Side-chain swaps in a minibinder for a sortase family protein

The target is a sortase family protein from Pseudomonadota.

Target sequence: MAQYLINDAWNDSIRTGEIQKPWGWADMHPVMKLSSKKHNKNLIVLSGDKGNSLAFAPGYNTHSFKPGLGGTTIISAHRDTHFRFLEDVSLDDVFEVTDRNNKTTSYVVNDIRIIDSDQQDLAVHQNQAEIKLITCYPFDAPIAGGPLRYIVTAKLI

Starting binder sequence: QDDDDSDVRIHFHVDDDGELEITVVRKDDDGNETKVTEVSDSVEDPDGNVIEAELLTPDAVRITYDGDTFILVKIQ

Co-folded model of the target and the binder:
């Protein structure tokens, strides 16, 4: 049900040009679509990467830049649902990001790394046109809450 | 463009009093790491380069370092 409402709100936002909530009391809304042809993924990304958003979909970090404008865009999701497939992503894979104006920007993966979030923070640059896709690591960890993060970075084509 | 920056990591923390804590880790030519941690919005890396920091929110800080300006963000 939630995925249907999220997809519907996204499609309505494309048609109307206005922000659409997936349900009346939602504290988030769709902001972009993240796609991978190779991995057969089409994911609607919600505003905000904390709390309620990640229960339903990938979340956009609001301290990062919007895609297609020349800066770093950060998207996070759970490793056991929407970003599980990142385990299978390789260098040179291509991601597409579609904004609410139905404009699509393509990015090629150039870096994959694991970081300890207790020891390192992420840099967001105004002038590096890239996306960073982030999930918890290891992918098969039995207990949530570890500090390791799997980060796929892709640069604008 | 950021090859030398790969040897330096900058991490921040907002402590219980709401104060900004900056940690800088530098790896030397022998692979040894030197760590400096200060409660300050201005810190030097071990080579004497100045890091200026401006807390934007508890989860984001603007950094000016070695001629570059960028934002460090906390990862969920």
């Amino acid at each position: 049900m939630a995925q249907y409402l999220i997809n519907d709100a996204w499609n309505d936002s494309i048609r109307t040009g206005e922000i659409q909530k997936p349900w009346g009391w939602a504290d988030m809304h769709p902001v972009m679509k993240l796609s991978s042809k190779k991995h057969n993924k089409n994911l609607i990304v919600l505003s905000g990467d904390k709390g309620n958003s990640l229960a339903f979909a990938p979340g956009y970090n609001t301290h990062s830049f919007k895609p297609g404008l020349g800066g770093t865009t950060i998207i996070s999701a759970h490793r056991d649902t929407h970003f599980r497939f990142l385990e299978d992503v390789s260098l040179d894979d291509v991601f597409e990001v579609t904004d609410r104006n139905n404009k699509t920007t393509s990015y090629v993966v150039n870096d994959i790394r694991i970081i300890d979030s207790d020891q390192q923070d992420l840099a967001v640059h105004q002038n590096q046109a890239e996306i960073k896709l982030i999930t918890c690591y290891p992918f098969d960890a039995p207990i949530a809450g570890g500090p390791l993060r799997y980060i796929v970075t892709a640069k604008l084509i | 463009q950021d090859d030398d920056d790969s040897d330096v990591r900058i991490h921040f923390h907002v402590d219980d009093d709401g104060e900004l804590e900056i940690t800088v880790v530098r790896k030397d030519d022998d692979g040894n790491e030197t760590k400096v941690t200060e409660v300050s919005d201005s810190v030097e890396d071990p080579d004497g380069n100045v890091i200026e920091a401006e807390l934007l929110t508890p989860d984001a800080v603007r950094i000016t370092y070695d001629g570059d300006t960028f934002i460090l963000v906390k990862i969920q």

All structures and binding outcomes described here are computer predictions, not measurements.

The first variant puts leucine in place of the binder's Ile10, leucine in place of Glu44 and lysine in place of Pro58. Per the model, these swaps probably leave recognition of the target intact. On the first strand, Ile10 only grazes target Asp121, whereas Leu10 forms a backbone hydrogen bond with it. Lys58, in a loop, brings a positive charge near target Lys50, which may offset that gain. Position 44 stays out of contact, and the starting design remains the current lead.

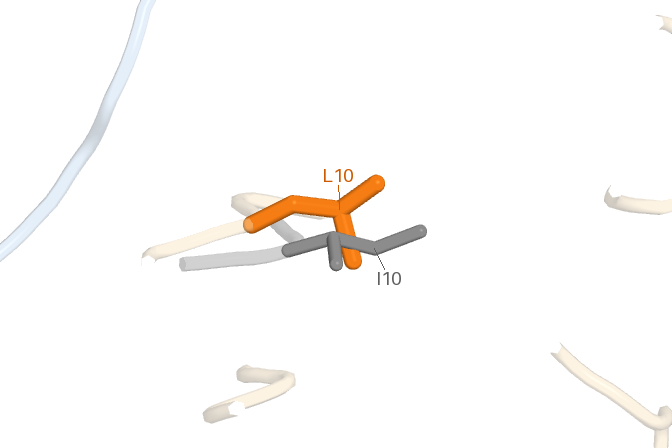
Leucine in place of Ile10, with the old side chain gray and the new one orange; target residues, blue in these close-ups, are too distant to appear here. Throughout, dashed lines are the polar contacts of just the one model drawn; the discussion ignores those that don't recur across predictions.

With leucine in place of Ile10, glutamate in place of His11 and valine in place of Ile51, the binder's predicted hold on the target is about the same. Leu10 again bonds to the target backbone. His11 lies along the target loop from Asp118 to Asp121 and hydrogen-bonds to the backbone of Asp118, but Glu11 touches only Gln119, plausibly because the two aspartates repel it. Binder Val73 also loses touch with target His63, while position 51 makes no lasting contact. Nothing is carried forward.

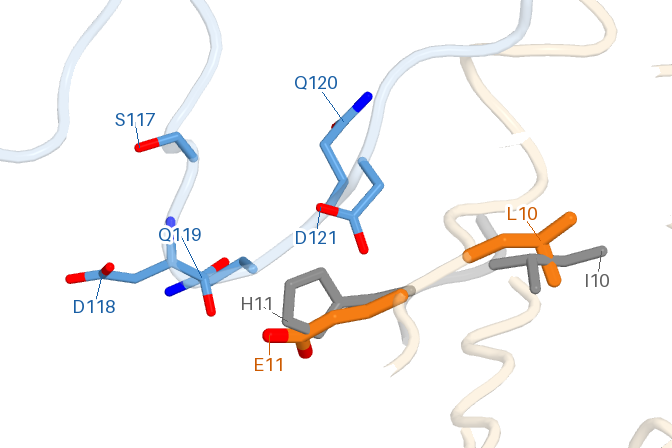
Glutamate in place of His11 and leucine in place of Ile10, beside target Ser117 to Asp121.

Histidine in place of Arg9, phenylalanine in place of Val73 and glutamate in place of Gln76 together weaken predicted binding. Val73, on the seventh strand, sits against target His63, Leu122 and Val124. The larger Phe73 reaches Asn61, Ser64 and Ile74 but gives up side-chain contact with Leu122, and His63 loses its hydrogen bond to binder Thr57 and its contact with binder Ala60. His9 also has less contact with target Gln120 than Arg9 does. Crowding around His63 may outweigh the new salt bridge from Glu76 to target Lys50. The current lead stands.

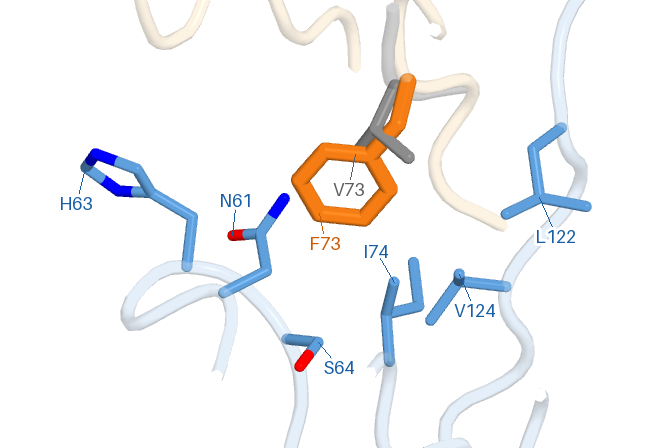
Phenylalanine in place of Val73, among target Asn61, His63, Ser64, Ile74, Leu122 and Val124.

A variant with arginine in place of Lys35, methionine in place of Phe70 and arginine in place of Gln76 is worth a look, because it is predicted to impair binding. Phe70 covers target Ala123 and His125, while the flexible Met70 keeps only His125. Arg76 retains the backbone hydrogen bond to target Arg149 but leaves target Lys50, perhaps through charge repulsion. Binder Leu72 loses target Asp121, and position 35 still just brushes target Gln119. The swaps are dropped.

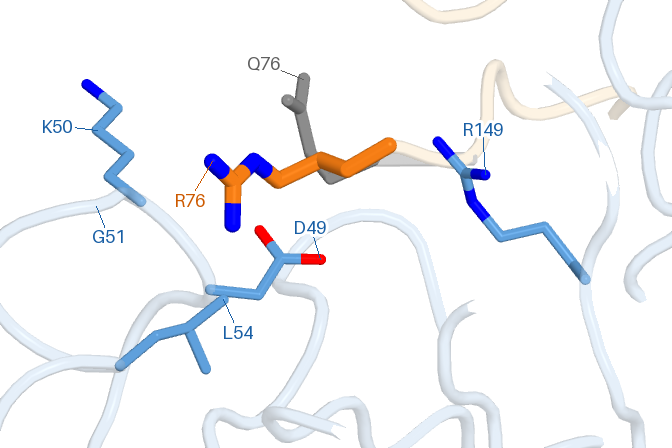
Arginine in place of Gln76, near target Asp49, Lys50, Gly51, Leu54 and Arg149.

According to the model, leucine in place of Ile10, lysine in place of His11 and isoleucine in place of Val43 probably enhance recognition. Lys11 keeps the histidine's contacts along the target loop, hydrogen-bonds to the backbone of Ser117 instead of Asp118, and adds a salt bridge to Asp121. Leu10 makes its backbone bond, and position 43 stays clear of the target. Since Leu10 has appeared without a net gain, a positive charge beside this acidic loop is a plausible contributor, though it is not tested alone. This variant becomes the current lead.

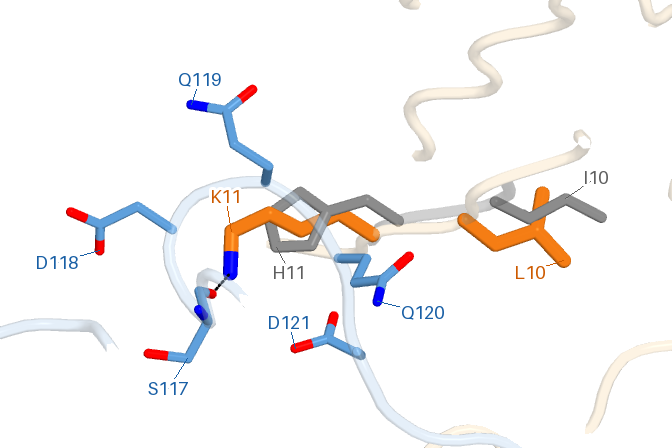
Lysine in place of His11 and leucine in place of Ile10, alongside target Ser117 to Asp121.

In the variant with phenylalanine in place of Leu10, valine in place of Ile71 and lysine in place of Val73, the modelled hold on the target is far weaker. All three positions keep their backbone bonds, but Val71 loses side-chain contact with target Val124, and Lys73 loses it with Leu122 while bonding to the backbone of His63. Binder Thr57 loses its hydrogen bond to His63, binder Ala60 its contact there, and binder Asp59 its salt bridge to target Lys50. A long, charged side chain seems ill suited to the largely nonpolar site at position 73. The current lead is kept.

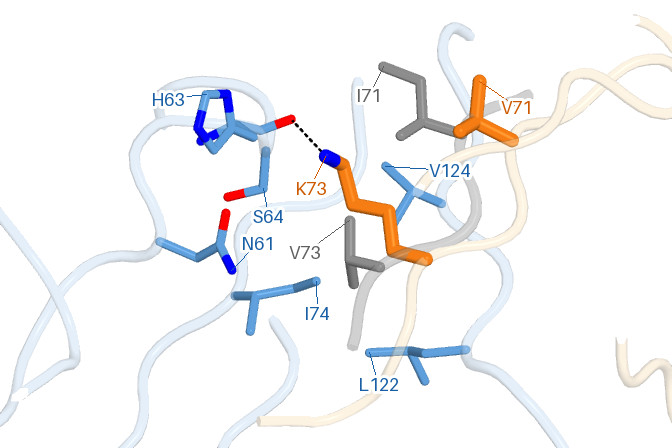
Lysine in place of Val73 and valine in place of Ile71, with target His63, Leu122, Val124 and their neighbours.

Leucine in place of Lys11, tyrosine in place of Phe70 and methionine in place of Ile75 have little effect on predicted binding. Leu11 touches only target Asp118 and Gln120, with no salt bridge or hydrogen bond. Tyr70 preserves the ring's contacts with target Ala123 and His125. Met75, in the binder's tail, keeps target Leu122 and Arg149 and trades Ile134 for Ser117, while binder Gln76 gains contact with target Lys50. Either the Lys11 salt bridge is dispensable or other changes compensate. None is retained.

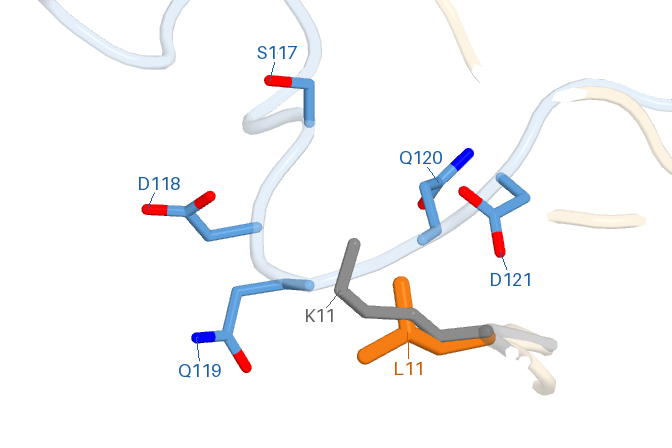
Leucine in place of Lys11, next to target Ser117 to Asp121.

Histidine in place of Thr57, tryptophan in place of Ile71 and tyrosine in place of Lys74 merit attention, because predicted binding falls steeply. The model finds no reliable placement for this binder, so its contacts are unknown. In the current lead, which stands, Thr57 hydrogen-bonds to target His63, Ile71 rests against Val124 and Lys74 forms a salt bridge with Asp121. Three bulky rings may disrupt these pairings, but no single one can be blamed.

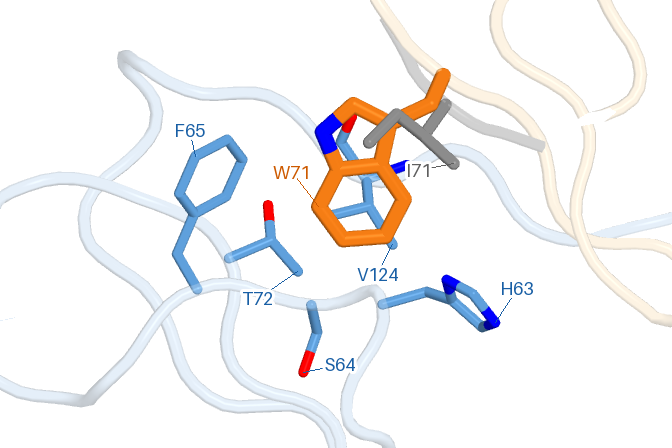
Tryptophan in place of Ile71, overlaid on the current lead's pose near target His63, Ser64, Phe65, Thr72 and Val124.

Per the model, leucine in place of Ile22, serine in place of Thr23 and threonine in place of Ile71 probably enhance recognition. The two second-strand positions lie away from the target. Thr71 keeps the backbone hydrogen bond to target Val124 but sheds the side-chain contact, and binder Leu72 now touches target Leu122. Threonine suits a strand, and the segment may settle more closely, although the contacts only partly explain the gain. All three swaps enter the current lead.

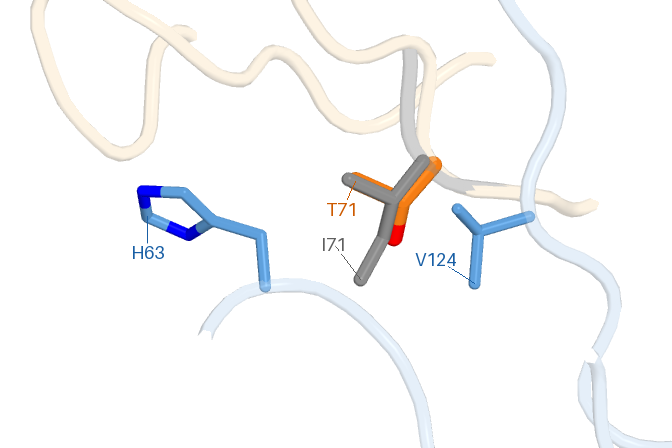
Threonine in place of Ile71, beside target His63 and Val124.

With threonine in place of Val8, glutamate in place of His13 and serine in place of Thr34, the computed hold on the target is essentially unchanged. None of these strand positions engages the target before or after. Binder Lys11 loses some contact with target Asp121, as does binder Gln76 with target Asp49, at no evident cost. The current lead stays.

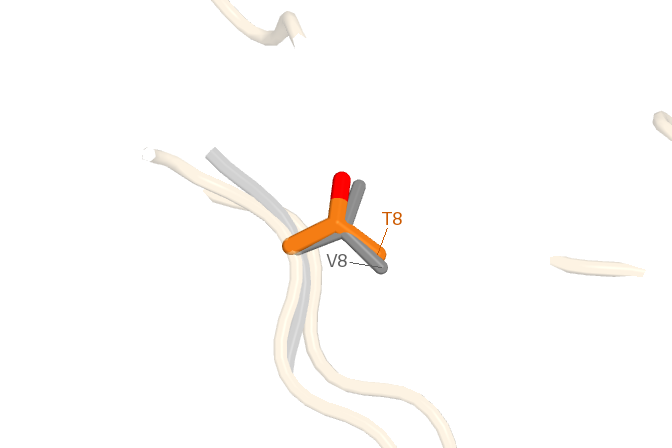
Threonine in place of Val8, with no target residue near enough to draw.

Arginine in place of Lys11, methionine in place of Val73 and histidine in place of Lys74 greatly weaken predicted binding. Arg11 still forms a salt bridge with target Asp121 but lies along less of the loop, and His74 offers Asp121 a hydrogen bond where lysine made a salt bridge. Met73 extends to target Asn61 and Ile74 and, like phenylalanine and lysine, loses side-chain contact with Leu122. The Leu10 backbone bond, the Thr57 bond to target His63 and the Leu72 contact with target Leu122 all disappear, suggesting a broadly loosened fit. The variant is set aside.

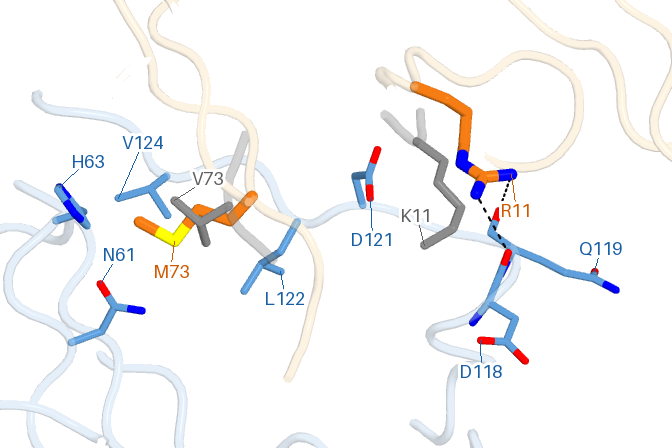
Methionine in place of Val73 and arginine in place of Lys11, with target residues including His63, Asp121, Leu122 and Val124.

Aspartate in place of Glu33, threonine in place of Lys35 and threonine in place of Ser42 deserve a look, because they sharply impair predicted binding. Of these third- and fourth-strand residues, only Lys35 reaches the target, skimming Gln119. That contact goes, along with the one between binder Leu72 and target Leu122. Such small losses do not explain so large a drop. The current lead is unchanged.

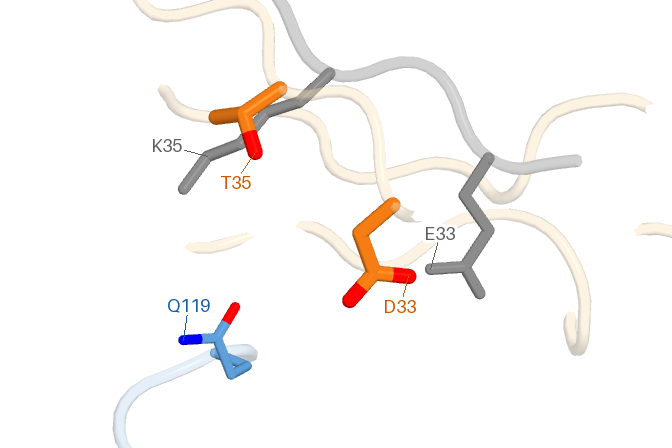
Threonine in place of Lys35 and aspartate in place of Glu33, with target Gln119.

In the model, threonine in place of Asp5, lysine in place of Val39 and lysine in place of Pro58 probably leave recognition intact. Positions 5 and 39 remain out of contact, and Lys58 again approaches the like charge of target Lys50. In the binder's tail, Ile75 loses target Ile115 and Ser117, and Gln76 loses Asp49, which suggests some slack at this edge. The swaps are not adopted.

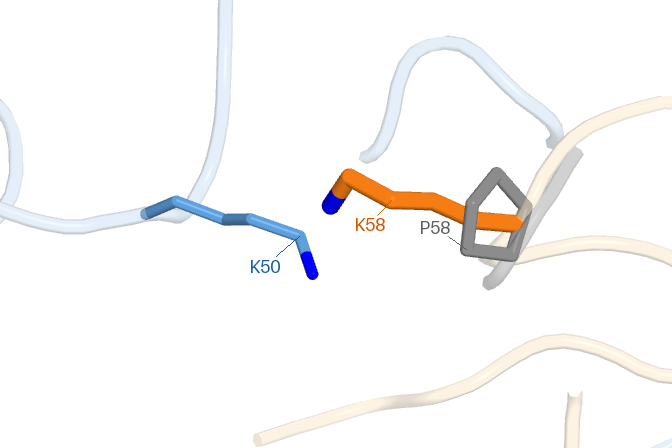
Lysine in place of Pro58, near target Lys50.

With tyrosine in place of Ala60, phenylalanine in place of Leu72 and leucine in place of Lys74, the predicted hold is much weaker. No dependable complex emerges. In the current lead, which is kept, the small Ala60 on the sixth strand abuts target His63, Leu72 lies against Asp121 and Leu122, and Lys74 pairs with Asp121. Added bulk and the removal of that charge are both plausible causes.

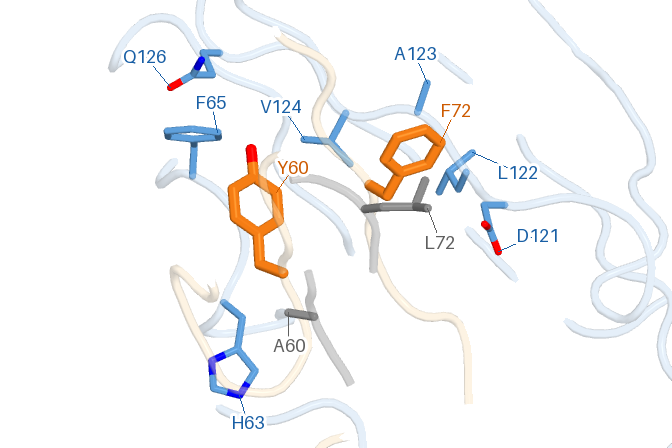
Tyrosine in place of Ala60 and phenylalanine in place of Leu72, with target His63, Phe65, Asp121 to Val124 and Gln126.

Tyrosine in place of Phe12, proline in place of Leu72 and threonine in place of Val73 severely weaken predicted binding, and the model cannot place the binder with confidence. In the current lead, Phe12 contacts target Asp121, while Leu72 and Val73 belong to the strand that pairs with target Leu122 and Val124. Proline lacks a backbone amide hydrogen and may distort that strand, and Thr73 brings a hydroxyl to a mostly nonpolar site. These swaps are discarded.

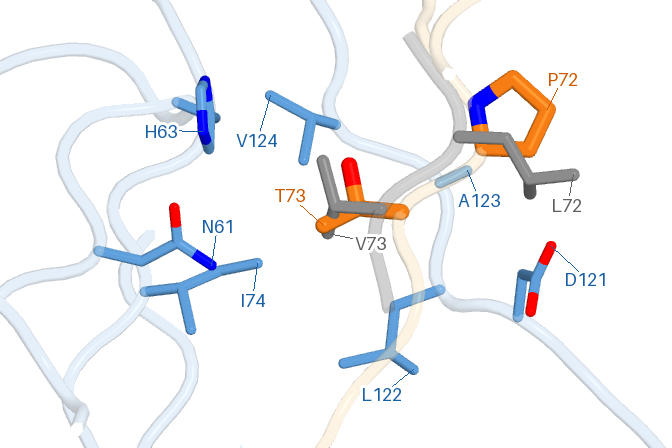
Threonine in place of Val73 and proline in place of Leu72, with target Asn61, His63, Ile74 and Asp121 to Val124.

Arginine in place of Lys11, tyrosine in place of Phe70 and asparagine in place of Val73 are worth examining, because predicted binding is far poorer. The binder's position is too uncertain to give contacts. Tyr70 has been tolerated before, which points toward the polar Asn73, no longer offering a hydrocarbon surface to target Leu122 and Val124, or toward Arg11, which has appeared only in much weaker variants. The current lead stands.

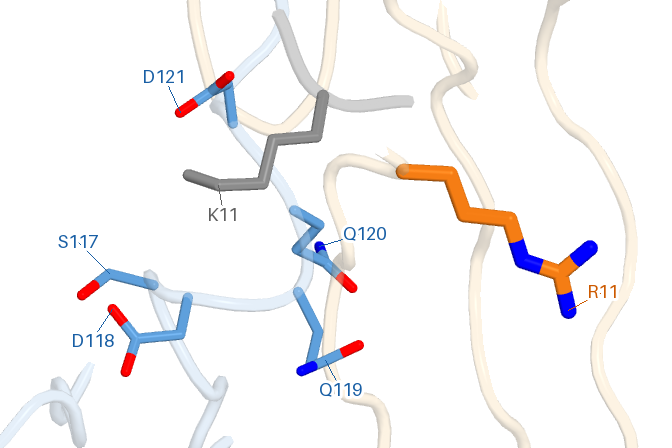
Arginine in place of Lys11, overlaid on the current lead's pose beside target Ser117 to Asp121.

The best design overall comes from the ninth variant and carries Leu10, Lys11, Leu22, Ser23, Ile43 and Thr71. Its predicted binding is far better than that of the starting design, and the model is confident in its interface.

Final binder sequence: QDDDDSDVRLKFHVDDDGELELSVVRKDDDGNETKVTEVSDSIEDPDGNVIEAELLTPDAVRITYDGDTFTLVKIQ

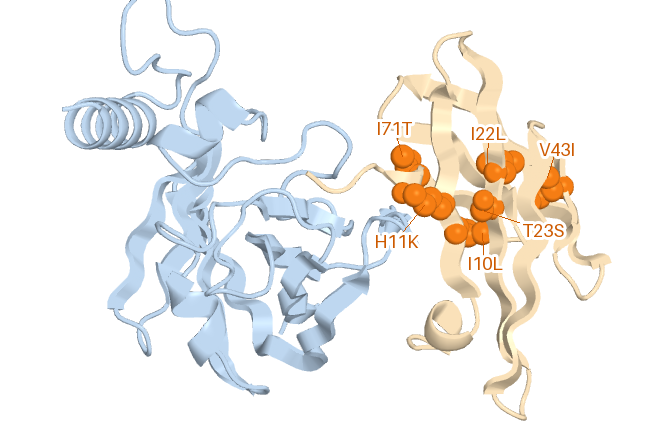
The final complex, with the target pale blue, the binder pale orange and side chains that differ from the start as orange spheres.

The predictions favor a binder that pairs its backbone with the target from Asp121 to Val124, through binder positions 10, 12, 71 and 73. Position 73 appears to want a compact, nonpolar valine, since every variant with a larger or more polar residue there fares worse, though always alongside other swaps. Threonine serves at 71 and leucine at 72. Beside the target's acidic loop, the favored design has leucine at 10 and lysines at 11 and 74, both reaching Asp121; every variant lacking Lys74 is predicted to be much weaker, while position 11 is more forgiving.

Around this core, the predictions favor small residues at binder positions 57 and 60 against target His63, including the Thr57 hydrogen bond, an aromatic ring at 70 over target Ala123 and His125, and a nonpolar side chain at 75 against target Leu122. They argue against bulk near His63, proline in the pairing strand and polar groups at 73. Even swaps with little or no target contact need checking, as they accompany both gains and a steep loss in predicted binding.